The target is a family IA HAD hydrolase from Bacillota.

Target sequence: MQNYKMVVFDCDGTLVDSAVMISMLYEGYRKMYPNRKPLPYEHFIPCYFQTDQENCVYLQIPPTDRERFEDICFHQHEKGIDNVKPFSGIDELLIELRTRGYALGIATSRSYDAFYELKNQLTREAFDSFSCIGVKDVVAHTKPAPDVLLYIMRQSGLLPEQLLFVGDSMNDALCAKAAGVAFVWAKWGRITEESLPCRYAVETPQELLTIL

Starting binder: MRKLTEEEKEELFEEAKEYLEEKGLEPTFENFLEFLKDYEEKYGEIDFEAKGFFYQKLHKYLIDYEDKNK

All structures and binding effects here are computed, not measured, and could be mistaken.

Is the Glu66 to Arg candidate a stronger binder than the template, our best design so far? No, it is predicted to be weaker. On the binder's third helix, Glu66 forms salt bridges with the target's Lys119 and Arg124. Arginine pairs with the target's Asp128 instead but puts positive charge beside Arg124, a likely penalty.

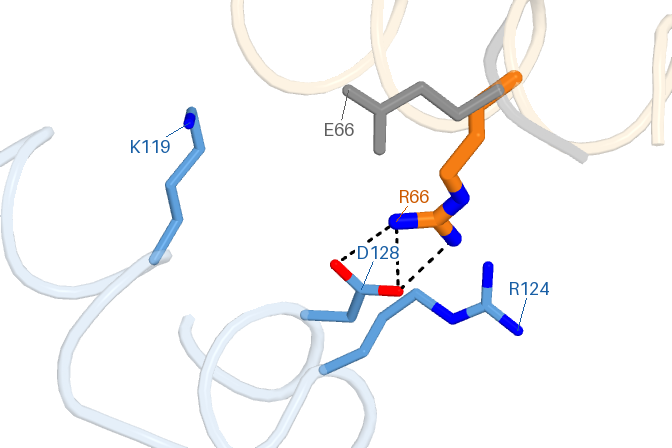
Glu66 to Arg near the target's Lys119, Arg124 and Asp128, with the old side chain gray, the new one orange and target residues blue. Here and below, any dashes link polar atoms that lie close in one sampled model; the text goes by what most predictions agree on, which may be fewer bonds.

With Leu58 to Ala, Leu62 to Ile and Ile63 to Leu, would the binder lose its grip? Yes, the predicted grip loosens sharply. In the template, these third-helix residues graze the target's Tyr112, rest on Tyr116, and meet Arg124 and Asp128, respectively. The candidate has no reliable bound structure, so the cause is unclear.

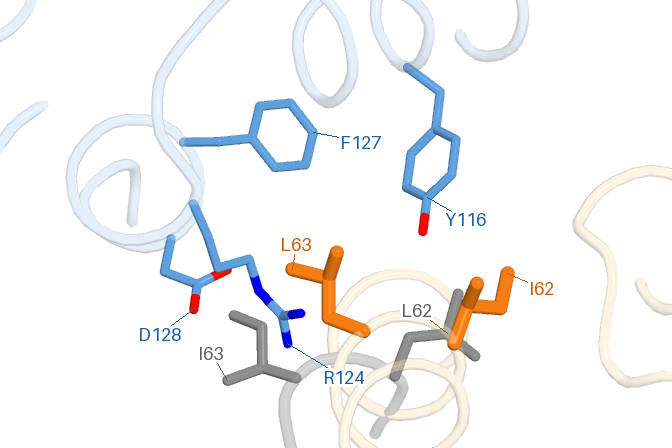
Ile63 to Leu and Leu62 to Ile, with the target's Tyr116, Arg124, Phe127 and Asp128.

True or false: Ile63 to Val plus Glu66 to Leu would favor binding? False; predicted binding is far worse, with no dependable placement on the target. Valine shortens the side chain lying against the target's Asp128, and leucine cannot form Glu66's salt bridges. Either could contribute.

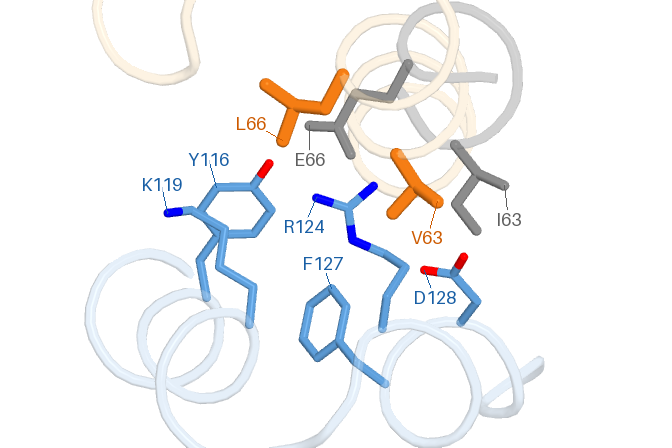
Ile63 to Val and Glu66 to Leu, with the target's Lys119, Arg124 and Asp128.

Does Gly52 to Met leave binding better or worse? Much worse, by prediction, and how the candidate would dock is uncertain. Gly52, on the third helix, just brushes the target's Val138 and Tyr151. Glycine has no side chain, so the helix may sit too close here to admit methionine.

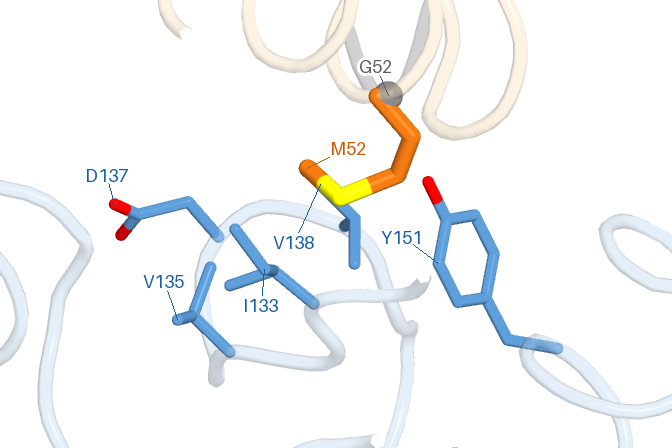
Gly52 to Met, laid onto the earlier design's pose, near the target's Val138 and Tyr151.

Do Lys60 to Phe and Asp67 to His make a stronger binder? Yes, stronger in the prediction. Lys60 has no consistent partner, whereas phenylalanine settles against the target's Ser131. Farther along the third helix, histidine gives up Asp67's salt bridge and only skims the target's Arg124. The added packing may outweigh that loss, though the mutations are not tested separately. This candidate becomes the template.

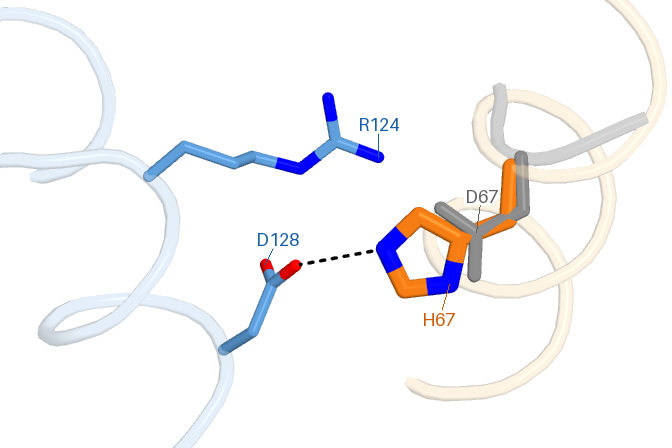
Asp67 to His, with the target's Arg124 and Asp128.

Would Phe29 to Met with Glu49 to Ile loosen the binder's grip? Yes, it is expected to loosen greatly, and no convincing complex emerges. Phe29, on the second helix, lies against the target's Tyr112, Asp113 and Tyr116, while Glu49, on the third, pairs with Arg154. Methionine is more flexible than the ring and isoleucine has no charge, but their effects cannot be separated.

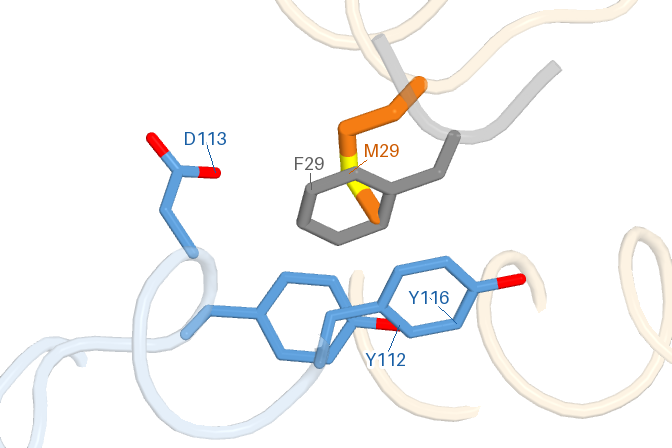
Phe29 to Met, with the target's Tyr112, Asp113 and Tyr116.

True or false: Tyr55 to Lys, His59 to Tyr and His67 to Trp would favor binding? False; they strongly disfavor it in the prediction, leaving the docking unresolved. Mid-helix, Tyr55 contacts the target's Tyr112, Asp137 and Val138, and His59 nestles against Phe127 and Ile133 while hydrogen bonding to Phe130's backbone. His67 is peripheral. Burying a charge or crowding this largely hydrophobic patch could be responsible.

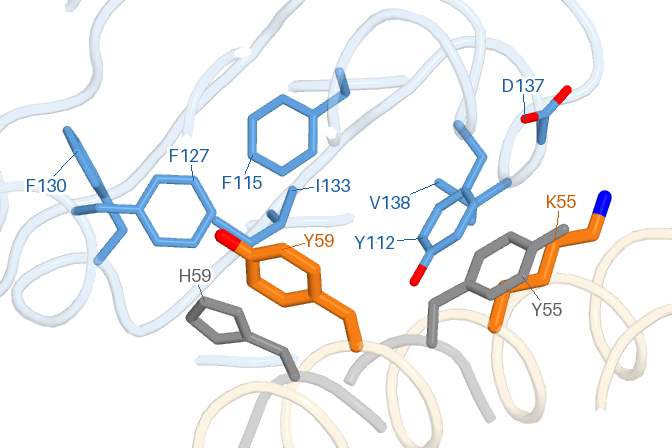
His59 to Tyr and Tyr55 to Lys, with the target's Tyr112, Phe127, Ile133 and Val138.

Do Phe48 to Pro, Tyr55 to Leu and His59 to Lys leave binding better or worse? Far worse, as modelled, with no trustworthy bound arrangement. Phe48 covers the target's Asp137 through Ala140. Proline removes that ring and may distort the third helix, leucine trims position 55, and lysine brings charge toward the target's Phe127. No single mutation can be blamed.

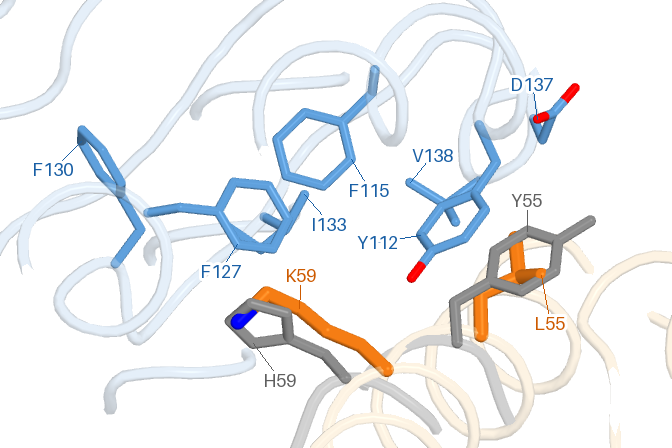
His59 to Lys and Tyr55 to Leu, with the target's Tyr112, Phe127, Ile133 and Val138.

Is a candidate with Phe29 to Asn and Ile63 to Lys a stronger binder? No, it is computed to be weaker. Asparagine hydrogen bonds to the target's Asp113 and still touches Tyr116, but lets go of Tyr112. Lysine lies against the target's Asp128 as isoleucine does, without forming a salt bridge. The polar replacements probably fail to repay the lost hydrophobic surface.

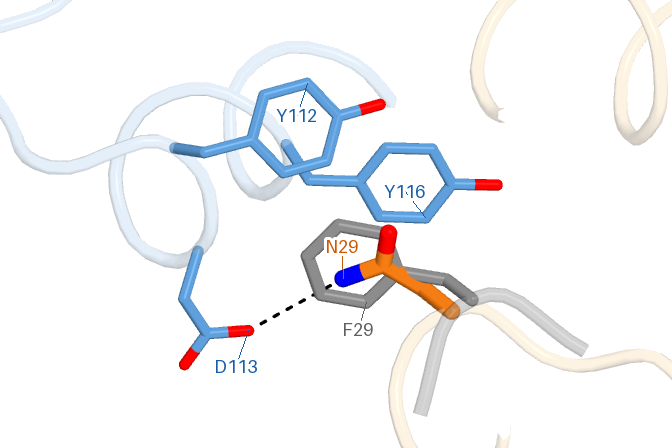
Phe29 to Asn, with the target's Tyr112, Asp113 and Tyr116.

Would Phe29 to Leu cost the binder its grip? No, the predicted grip tightens. Leucine keeps the ring's partners, the target's Tyr112, Asp113 and Tyr116. The binder's His59 now hydrogen bonds to Tyr112 and presses against both it and Phe115, although Leu33 leaves Tyr112 and Glu49 loses its salt bridge. A smaller hydrophobic side chain may let the helices seat better. This is the new template.

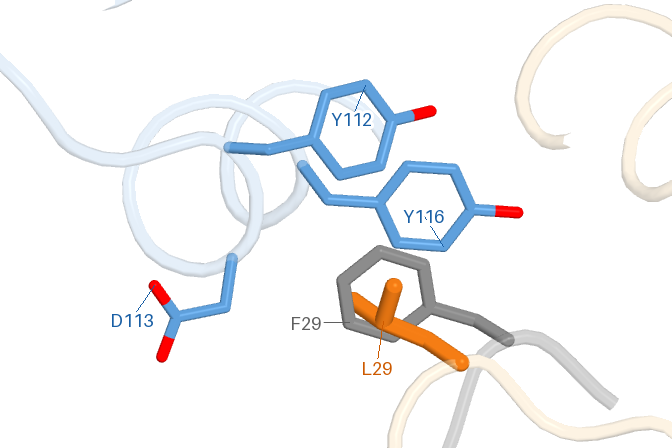
Phe29 to Leu, with the target's Tyr112, Asp113 and Tyr116.

True or false: Tyr55 to His would favor binding? False; the prediction is heavily against it. Histidine still reaches the target's Tyr112 and Val138 but not Asp137. Farther along the helix, the binder's Glu66 loses its salt bridge to Arg124, and His67 a hydrogen bond it had picked up with Asp128. Histidine may be too polar for this spot.

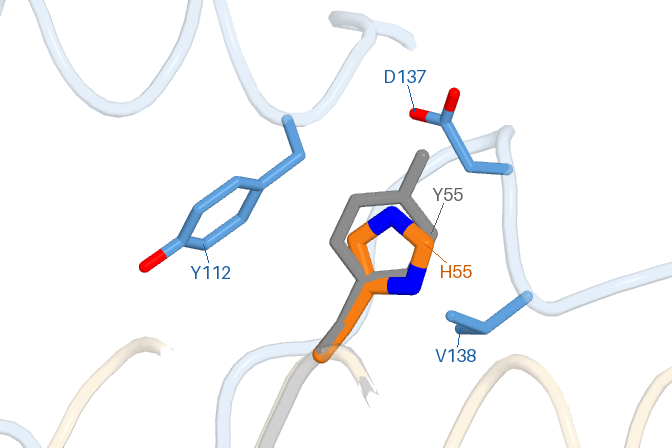
Tyr55 to His, with the target's Tyr112, Asp137 and Val138.

Is binding better or worse with Leu29 to Arg, Phe48 to Tyr and Lys51 to Tyr? It is predicted to be much worse, with no clear way of docking. Arginine puts charge where leucine meets the target's tyrosines. The other mutations add a hydroxyl and a bulky ring near the target's Asp137 and Val138, which Lys51 only grazes. Any of these might spoil the fit.

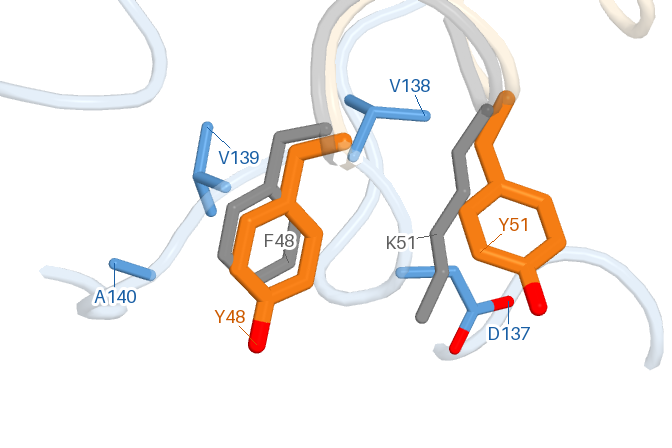
Phe48 to Tyr and Lys51 to Tyr, with the target's Asp137, Val138, Val139 and Ala140.

Do Phe48 to Glu and His59 to Ile give a stronger binder? No, a far weaker one by prediction, without a credible bound structure. Glutamate would bring negative charge beside the target's Asp137 and its hydrophobic neighbors. Isoleucine cannot reproduce His59's hydrogen bond to the target's Tyr112. Both are plausible costs.

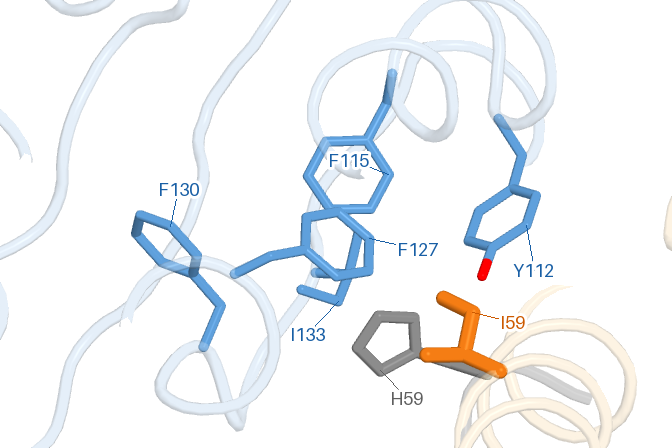
His59 to Ile, laid onto the earlier design's pose, with the target's Tyr112, Phe115, Phe127 and Ile133.

Would the binder lose grip with Leu29 to Glu, Leu62 to Arg and His67 to Phe? Yes, its modelled grip slackens greatly. Glu29 retains only the target's Tyr116, Arg62 trades Tyr116 for a spot near the like-charged Lys119, and Phe67 drops the hydrogen bond to Asp128. The binder's His59 also parts from Tyr112 and Phe115. Contacts gained by its Leu33, Glu49 and Leu58 apparently cannot compensate.

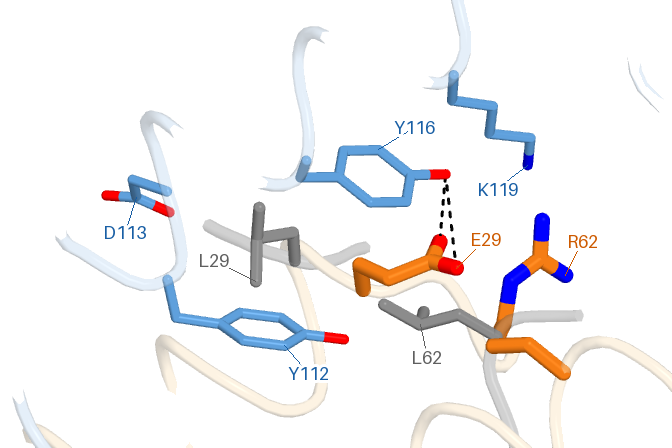
Leu29 to Glu and Leu62 to Arg, with the target's Tyr112, Asp113, Tyr116 and Lys119.

True or false: Tyr55 to Leu alone would favor binding? False; predicted binding is about unchanged, and the template keeps tyrosine. Leucine holds on to the target's Tyr112 and Asp137 while losing Val138. Set beside the histidine result, this suggests that hydrophobic bulk matters more here than an aromatic ring.

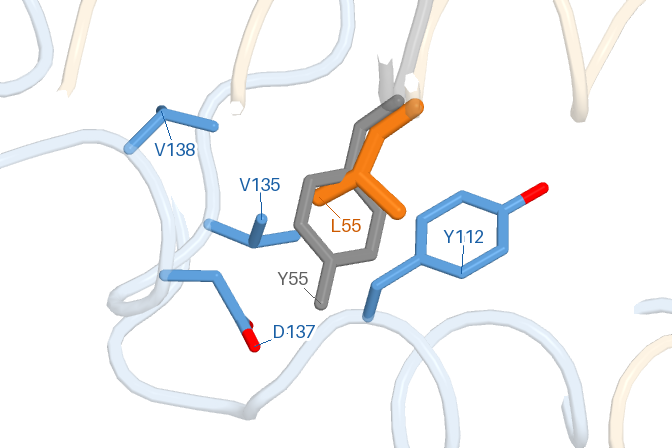
Tyr55 to Leu, with the target's Tyr112, Asp137 and Val138.

Do Lys51 to Ser, Gln56 to Asn and His67 to Asp leave binding better or worse? Better, according to the prediction. Serine turns a glancing contact into a hydrogen bond with the backbone of the target's Asp137, while asparagine gives up Gln56's bond to the backbone of Ser131. Asp67 restores the salt bridge to Arg124, though it sits near the like-charged Asp128, and the binder's Ile63 gains contact with Phe127. The credit belongs to the set, and all three mutations enter the template.

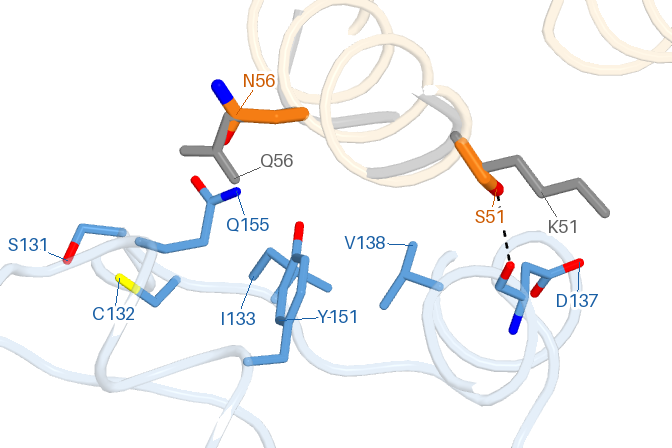
Gln56 to Asn and Lys51 to Ser, with the target's Ser131, Asp137, Val138 and Gln155.

Is a candidate with Phe60 to Leu and Leu62 to Ser a stronger binder? No, it is expected to be much weaker, and its position on the target is uncertain. Both mutations shrink third-helix side chains, one resting on the target's Ser131 and the other on Tyr116. Lost hydrophobic contact is a likely explanation.

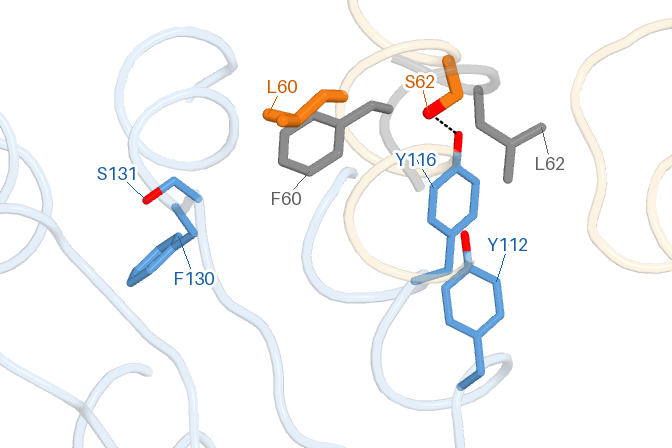
Leu62 to Ser and Phe60 to Leu, with the target's Tyr116 and Ser131.

The best design overall carries Phe29 to Leu, Lys51 to Ser, Gln56 to Asn and Lys60 to Phe, with position 67 back at aspartate. It is predicted to bind far better than the start, through a confidently modelled interface.

Final binder: MRKLTEEEKEELFEEAKEYLEEKGLEPTLENFLEFLKDYEEKYGEIDFEASGFFYNKLHFYLIDYEDKNK

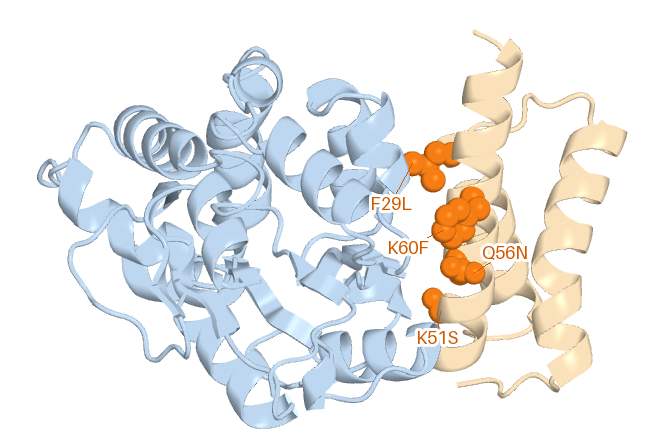
The final complex, with the target pale blue, the binder pale orange and side chains that differ from the start as orange spheres.

For this target, the predictions favor a largely hydrophobic binder face with a few well-placed polar groups. Single mutations give the clearest guidance: leucine over phenylalanine at 29, against the target's Tyr112 and Tyr116; tyrosine or leucine over histidine at 55; and glycine over bulky methionine at 52. Glutamate also beats arginine at 66, although its salt bridges do not persist in the final model.

Grouped mutations suggest, less firmly, keeping the binder's Phe48 on the target's Val138 through Ala140, His59 between Tyr112 and Phe127, Phe60 on Ser131, Leu62 on Tyr116 and Ile63 on Phe127. Toward the edges, the predictions favor a small hydrogen bond donor at 51 for the target's Asp137 backbone, and accommodate an acid at 67 for Arg124. They disfavor charges at the binder's packing positions 29, 48, 55, 59 and 62, and added positive charge facing the target's Lys119 and Arg124.